# A minibinder against tail completion protein gp17

The binder covered a surface of tail completion protein gp17, from Methanobrevibacter sp., made of helices, an adjoining loop and nearby strands. Acidic side chains lay there among hydrophobic ones, facing the first and third helices of the 63-residue minibinder. All structures and binding outcomes described here were predicted, with no affinity measurements to support them.

Target sequence: MVNAKKIYSQLLSNARILEIIPEENIFNSYPSLISQFPCIIFLDENQNDIEYADNKSLATRCSVSIHVFSKKIDGYPTTSEIALVVTEVMNNDFWNCSSNGEVSDPQQDVEHRVLNFNKSILY

Starting binder: MSEFEKYNEKRLRSLAKLVNFTDEEIRSLVRIMREMFRKGNSGRKIMKTMVDKIEEIKARKQQ

Predicted structure:
């Protein structure tokens, strides 16, 4: 089971993260309005069994989405910068990045990037 | 060197140290960054380019 508290704690304990993202701008759920930039929203995804022997699960795969938002304005970090820092933090806890891509956002001056991570845990 | 350039150089050095680049690698990136500033590139374009270069170097080190 993905532990939201552990991920949140790891993000908050990293000095590089806090240099680039205010502590109050790291969320474990989508707010009704994204109005503080730059920010990170991390979402635990489903946990699925991935390896079997004799109809028994030997491993489970956990997934996390991390959404990164910034502004396309000088003085704001690029989402590429933020993604590099986030990836190092997640890699340090043995998460593998399966995708990293910029996505469109309805607001023209908002930069939005989604990272997906997974981790296999043996029983 | 302008305040804007100093700020972006500090950001670049911080990112490069995060991924354990040597002083020589960091100086190489800083030199490229300074050249891009001199040519009139925006801070955002420069930082995007620098992150791409960091990712390339990082990937080669892991082969």
């Amino acid at each position: 089971m993905v532990n939201a508290k552990k991920i949140y704690s790891q993000l908050l304990s990293n000095a590089r993260i806090l240099e680039i993202i205010p502590e109050e701008n790291i969320f474990n759920s989508y707010p009704s309005l994204i109005s503080q930039f730059p920010c990170i929203i991390f979402l635990d995804e489903n946990q699925n069994d991935i390896e079997y022997a004799d109809n028994k699960s030997l491993a489970t795969r956990c997934s996390v989405s991390i959404h990164v938002f910034s502004k396309k304005i000088d003085g704001y970090p690029t989402t590429s910068e933020i993604a590099l820092v986030v990836t190092e933090v997640m890699n340090n806890d043995f998460w593998n990045c399966s995708s990293n891509g910029e996505v469109s956002d309805p607001q023209q001056d908002v930069e939005h990037r989604v990272l997906n991570f997974n981790k296999s845990i043996l029983y | 060197m302008s305040e804007f350039e100093k700020y972006n150089e500090k950001r670049l050095r911080s990112l490069a140290k995060l991924v354990n680049f040597t002083d020589e690698e960091i100086r190489s990136l800083v030199r490229i960054m300074r050249e891009m500033f001199r040519k009139g590139n925006s801070g955002r374009k420069i930082m995007k380019t620098m992150v791409d270069k960091i990712e390339e170097i990082k990937a080669r080190k892991q082969q």

At the start, binder Leu15, Leu18, Val19, Met47, Val51 and Ile54 rested on the target's helices. Binder Arg11 and Lys58 formed salt bridges with target Glu81 and Glu88, respectively, while binder Arg44 reached the loop. Each round made substitutions in the working design, the best binder so far, and was judged against it.

## The helical face and its margins

Round 1 changed Tyr7 to Phe and Ser14 to Gln, both in the binder's first helix, and the variant ranked about the same. Phe7 settled against target Gly75, whereas the tyrosine had lacked a steady partner. Gln14 lost the serine's faint touch on target Arg16 and Glu19. Elsewhere, binder Val19 gained target Leu84 and binder Leu18 let go of target Glu88. These small shifts may have cancelled, and the starting binder remained the working design.

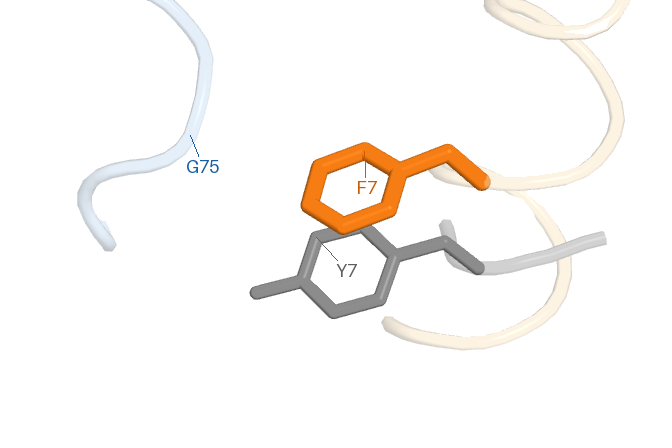
Tyr7 to Phe beside target Gly75, with the old side chain gray, the new one orange and the target blue. In every panel, a dashed line is a polar contact in that particular model; the text goes by what most predictions agree on, which may be fewer bonds.

In round 2, Lys10 to Arg, Thr49 to Val and Val51 to Ile gave a variant that ranked worse and was set aside. Binder positions 10 and 49 had no steady target contact before or after. In the third helix, Ile51 lay against target Ser80 and Glu81 just as valine had, so its extra carbon found no new partner. The contacts did not explain the decline.

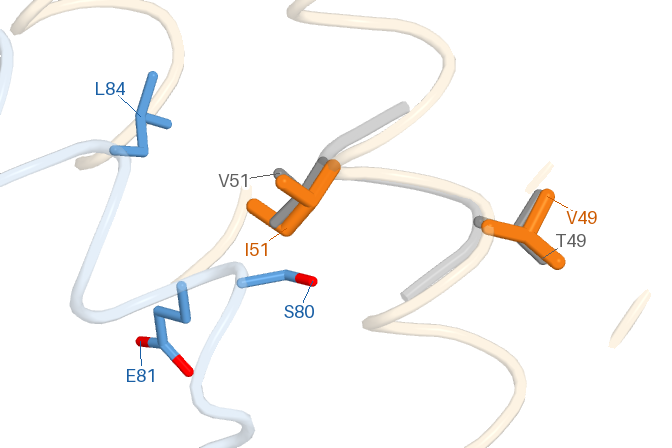
Val51 to Ile and Thr49 to Val, with target Ser80, Glu81 and Leu84.

Round 3 combined Phe4 to Ala with Lys58 to Ala, and computed binding went down. Phe4 had only grazed target Asp74, but Lys58, late in the third helix, had paired with target Glu88. Neither alanine held a contact. A new salt bridge from binder Lys48 to target Glu111 apparently did not compensate, and the working design was unchanged.

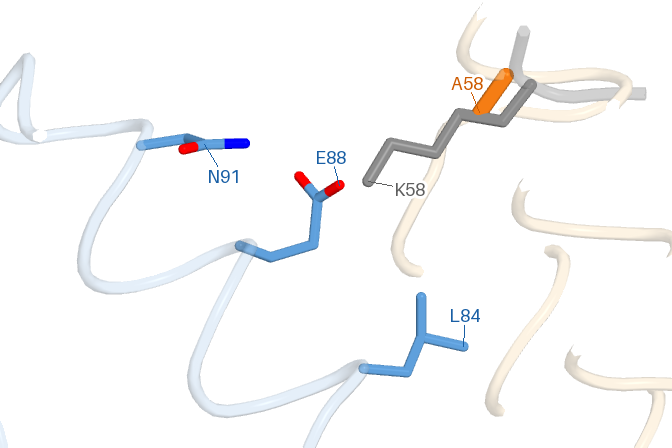
Lys58 to Ala near target Leu84, Glu88 and Asn91.

With Val51 to Ala and Lys58 to Pro in round 4, the modelled interface deteriorated sharply. The variant could not be placed reliably on the target, so its contacts were unknown. Alanine offered less surface to target Ser80 and Glu81. Proline removed the charge facing target Glu88 and, lacking a backbone amide hydrogen, may have disrupted the helix. Neither was kept.

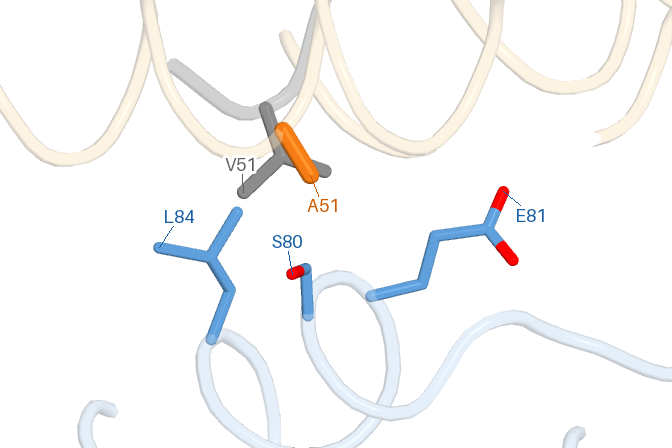
Val51 to Ala beside target Ser80, Glu81 and Leu84.

Round 5 brought Arg11 to Lys, Leu18 to Val and Glu55 to Met, and the result ranked lower. Its position on the target was uncertain, and it was discarded. Lysine retained the charge facing target Glu81 but lacked arginine's broad hydrogen-bonding group. Valine, shorter and less suited to helices, may not have spanned target Arg16, Val85 and Glu88 as leucine had. Binder Glu55 had merely brushed target Leu84.

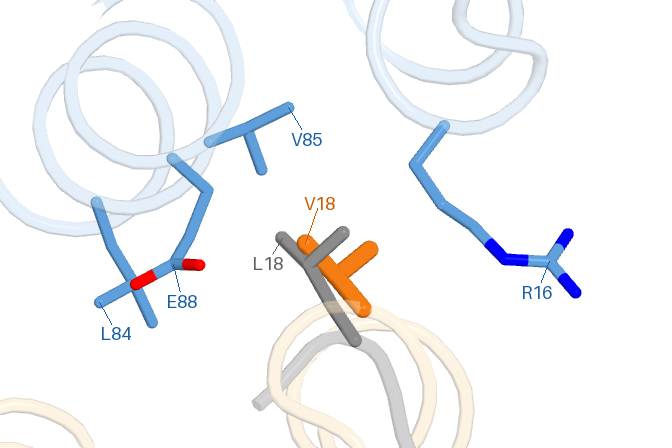
Leu18 to Val among target Arg16, Leu84, Val85 and Glu88.

## The loop and neighbouring strands

In round 6, Arg11 to Met and Arg44 to Gln had a strongly negative predicted effect. No dependable binding mode emerged. Binder Arg44 had hydrogen-bonded to the backbone of target Lys71 and Tyr76, lain against Lys72, Ile73 and Thr78, and formed a salt bridge with Glu111. The shorter glutamine may not have reached these partners, while methionine could not replace the salt bridge to target Glu81. The starting binder stayed in place.

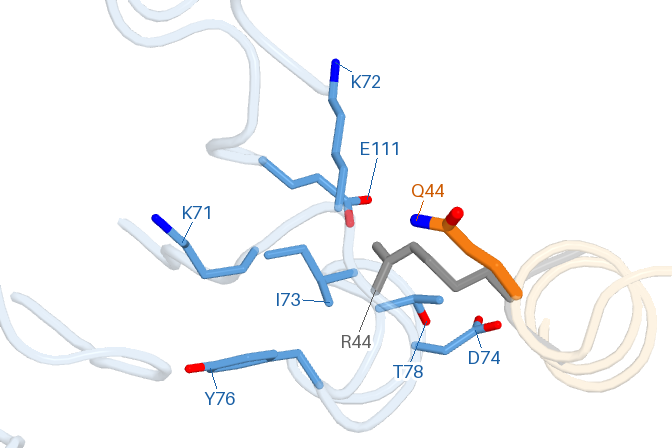
Arg44 to Gln, overlaid on the earlier pose, near target Lys72, Tyr76, Thr78 and Glu111.

Round 7 changed Ser14 to Phe and Arg44 to Tyr, and the modelled interface improved greatly. Phe14 packed against target Arg16 and Glu19, whose side-chain carbons could support a ring and which serine had hardly reached. Tyr44 gave up arginine's salt bridge and backbone partners, but lay against target Lys72, Thr78 and Glu111 and hydrogen-bonded to Glu111. Binder Tyr44 and Gly43 also made backbone hydrogen bonds to target Asp74.

Broader packing and a closer fit to the loop plausibly explained the gain, although neither substitution was tested alone. Both entered the working design.

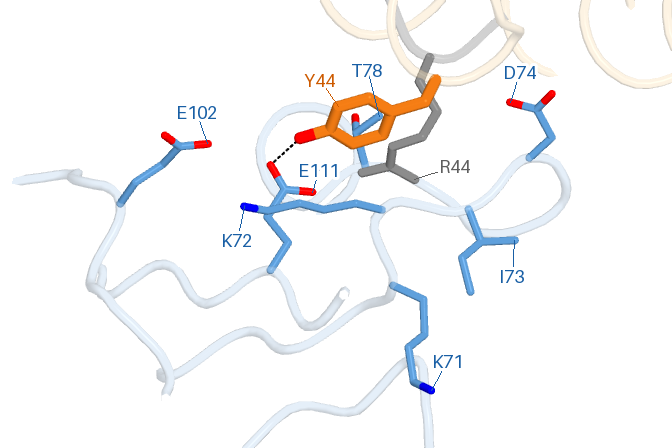
Arg44 to Tyr among target Lys72, Asp74, Thr78 and Glu111.

Round 8 introduced Phe4 to Ile, Tyr7 to Glu and Asn8 to Ser early in the first helix, and computed binding went up. Ile4 rested on target Asp74, as Phe4 had in the working design. Tyr7 had by then been touching target Gly75 and hydrogen-bonding to its backbone, and glutamate lost both interactions. Binder position 8 had no steady partner either way. The contacts left the improvement unexplained, and all three substitutions were carried forward.

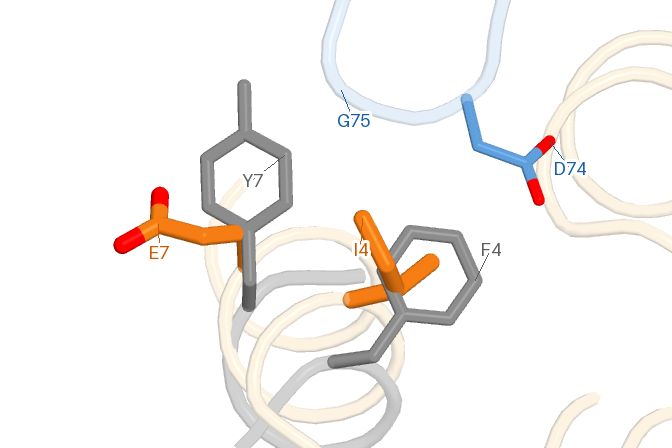
Phe4 to Ile and Tyr7 to Glu beside target Asp74 and Gly75.

After Arg11 to Asp, Gly43 to Asn and Lys48 to Gln in round 9, the variant ranked far lower. It had no trustworthy placement and was dropped. Binder Arg11 had lain on target Pro77 and paired with Glu81, which aspartate would probably repel. Binder Lys48 had touched target Thr78 and paired with Glu102, a salt bridge unavailable to glutamine. Asparagine may also have crowded the close backbone approach of binder Gly43 to target Asp74.

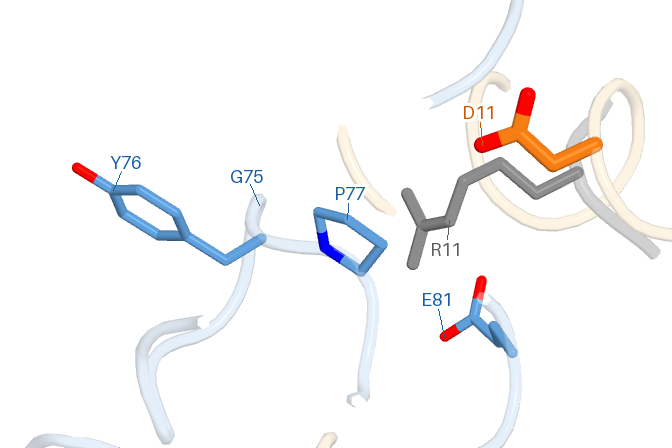
Arg11 to Asp, overlaid on the earlier pose, near target Pro77 and Glu81.

## The packed surface and its flanking charges

Round 10 tried Arg11 to Phe, Phe14 to Arg and Leu15 to Met, and computed binding fell steeply. The complex was not modelled with confidence. Phenylalanine could not pair with target Glu81. Binder Phe14 had covered target Arg16, Glu19 and Val85, where an arginine would face a like charge as well as an opposite one. Methionine offered a more flexible chain where leucine had fitted against target Glu81 and Leu84. None was retained.

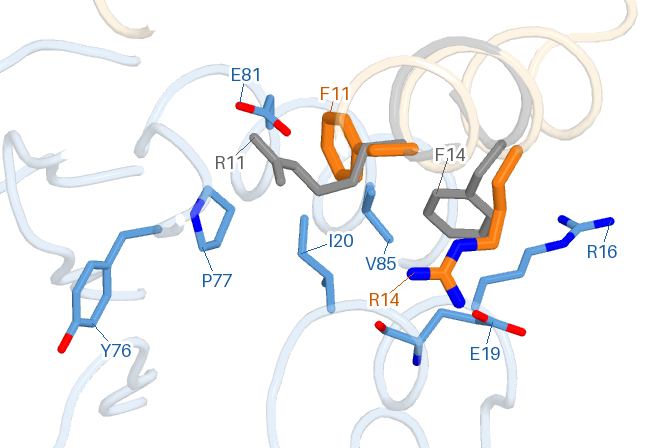
Phe14 to Arg and Arg11 to Phe, overlaid on the earlier pose, with target Arg16, Glu19, Pro77 and Glu81.

Leu15 to Phe and Met47 to Ile, in round 11, ranked much worse and were not adopted. Both original binder residues had rested on target Glu81 from separate helices, with Leu15 also touching target Leu84. The variant's placement was unreliable, but a rigid ring and a branched side chain may have fitted this shared space poorly despite remaining hydrophobic.

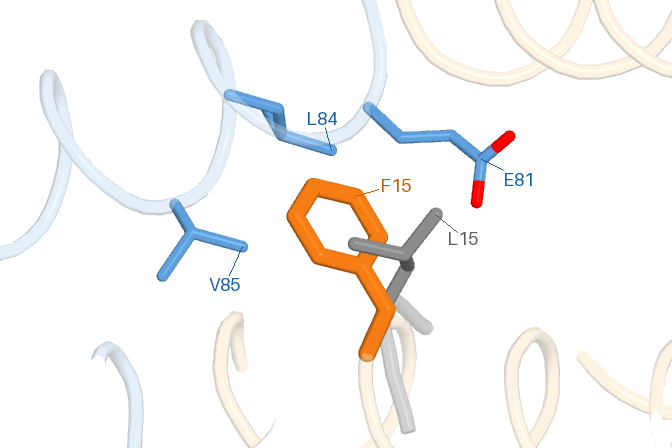
Leu15 to Phe, overlaid on the earlier pose, against target Glu81, Leu84 and Val85.

For Ile4 to Leu and Lys48 to Leu in round 12, the predicted effect was strongly negative. No clear binding mode remained, and the working design stood. The first substitution only reshaped the side chain at target Asp74. The second removed the charge paired with target Glu102 and seemed the likelier cause, though the two were not separated.

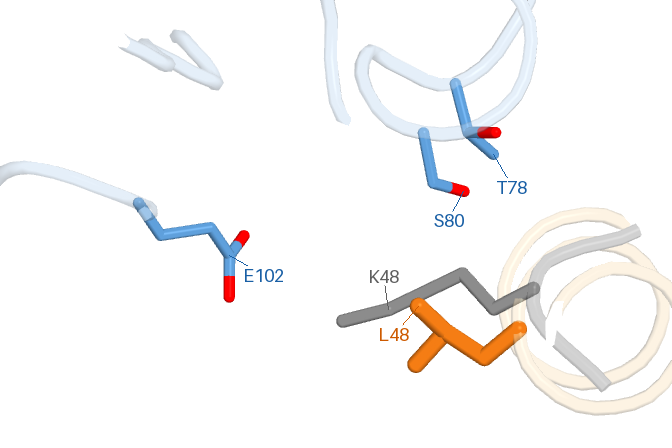
Lys48 to Leu, overlaid on the earlier pose, near target Thr78, Ser80 and Glu102.

Round 13 paired Phe14 to Ser with Leu18 to Phe, and the modelled interface deteriorated severely. Serine restored the small residue that had scarcely reached target Arg16 and Glu19. A ring one turn along the binder helix may have been too bulky for leucine's place on target Arg16, Val85 and Glu88. With no credible placement this remained an inference, and both were rejected.

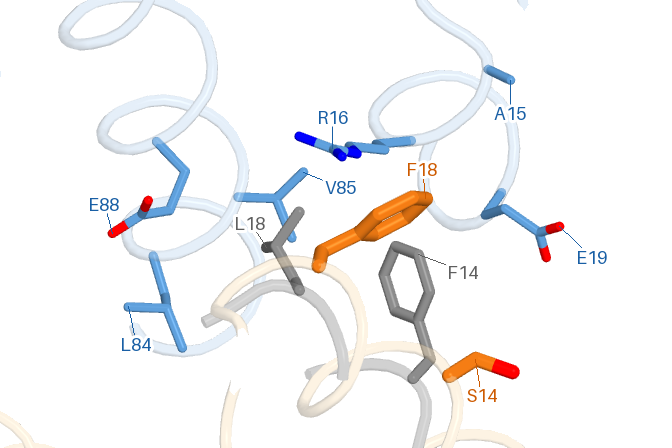
Leu18 to Phe and Phe14 to Ser, overlaid on the earlier pose, with target Arg16, Glu19, Val85 and Glu88.

In round 14, Phe14 to Tyr and Met47 to Ile ranked far lower and were left behind. The binder's position again became uncertain. Tyrosine added a hydroxyl to the ring lying on target Arg16, Glu19 and Val85. Isoleucine at binder position 47, beside target Glu81, had also featured in round 11, which made it a suspect without clearing the tyrosine.

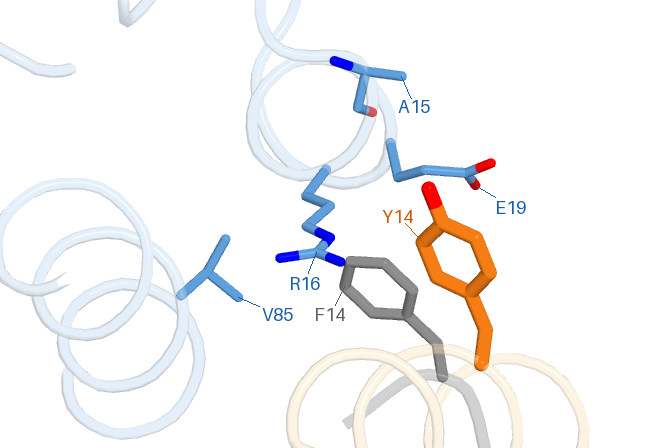
Phe14 to Tyr, overlaid on the earlier pose, beside target Arg16, Glu19 and Val85.

Computed binding dropped heavily in round 15, with Phe14 to Arg and Val51 to Tyr. The variant lacked a convincing placement and was not kept. Arginine again replaced the flat hydrophobic ring next to target Arg16, and tyrosine was probably too large for the spot valine had filled against target Ser80 and Glu81.

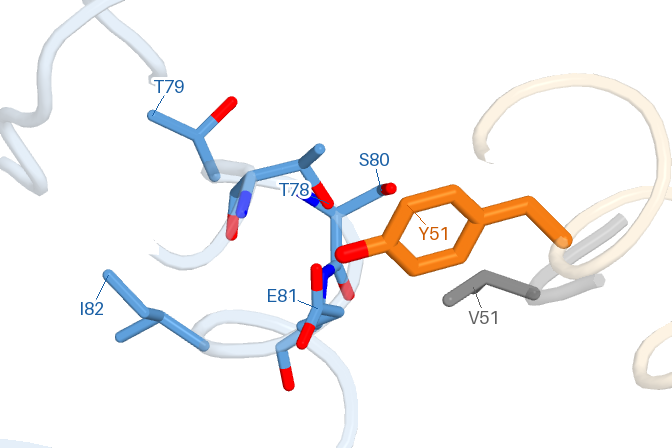
Val51 to Tyr, overlaid on the earlier pose, near target Thr78, Ser80 and Glu81.

Round 16 made Ile4 to Thr, Glu55 to Lys and Lys58 to Tyr, and the variant ranked far worse. It could not be positioned with any certainty. Threonine put a smaller, polar group by target Asp74, and lysine reversed a charge that had only skimmed target Leu84. Tyrosine could not maintain the salt bridge to target Glu88, a loss shared with rounds 3 and 4. The working design was retained.

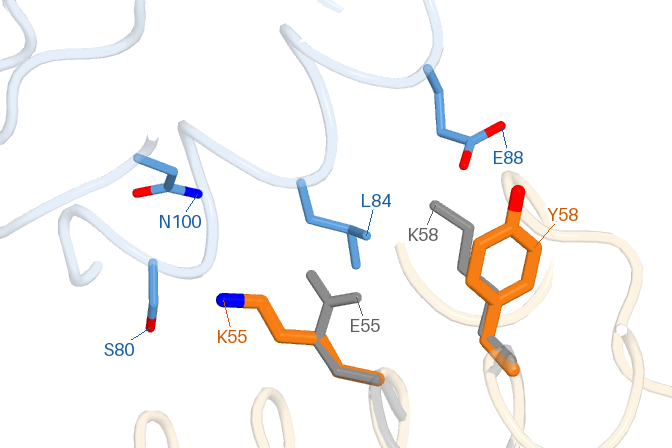
Lys58 to Tyr and Glu55 to Lys, overlaid on the earlier pose, with target Leu84 and Glu88.

Round 17 changed Arg11 to Asn and Phe14 to Leu, with a strongly negative predicted effect. No reliable complex resulted, and neither was carried forward. Asparagine lacked the length and charge that had engaged target Pro77 and Glu81. Leucine stayed hydrophobic but probably covered less of target Arg16, Glu19 and Val85.

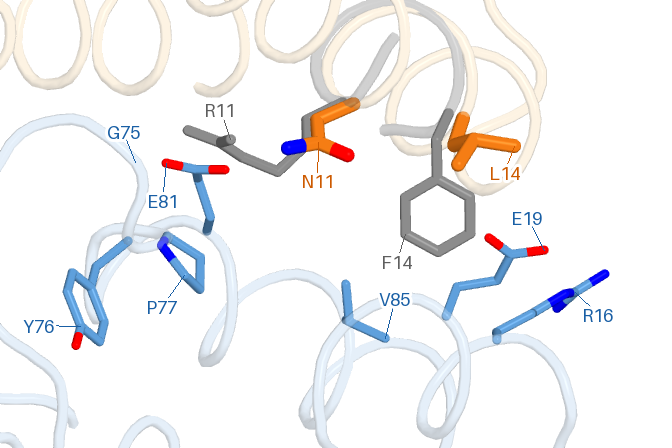
Arg11 to Asn and Phe14 to Leu, overlaid on the earlier pose, with target Arg16, Glu19, Pro77 and Glu81.

## The whole interface

The best design came from round 8. It carried Ile4, Glu7, Ser8, Phe14 and Tyr44, ranked far better than the start and had a confidently predicted interface.

Final binder: MSEIEKESEKRLRFLAKLVNFTDEEIRSLVRIMREMFRKGNSGYKIMKTMVDKIEEIKARKQQ

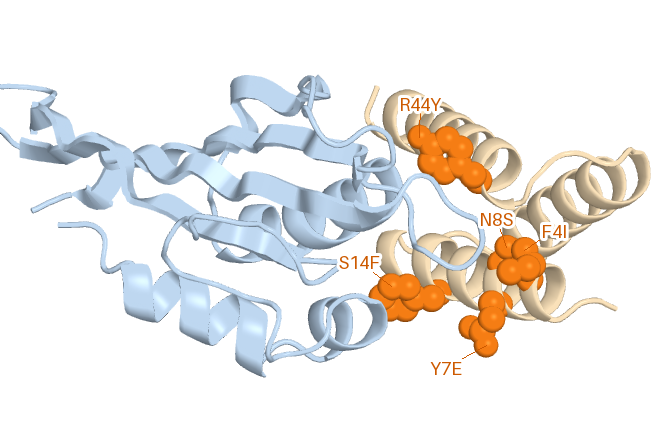
The final complex, with the target pale blue, the binder pale orange and side chains that differ from the start as orange spheres.

Because substitutions always came in groups, preferences at single positions remained inferences. The predictions favored a pair of aromatic binder residues: Phe14 over target Arg16, Glu19 and Val85, and Tyr44 against target Lys72, Thr78 and Glu111. Beside the tyrosine, binder Gly43 offered a backbone hydrogen bond to target Asp74, on which binder Ile4 also rested.

Along the target helix running from Ser80 to Glu88, the predictions favored medium-sized hydrophobic side chains: binder Leu15, Leu18, Val19, Met47 and Val51. Around these they favored positive charges, with binder Arg11 facing target Glu81, Lys48 facing Glu102 and Lys58 facing Glu88. The changes to avoid, on this computed evidence, were removing or reversing those charges, replacing Phe14, putting proline in the third helix, and altering the size or branching of the central hydrophobic residues.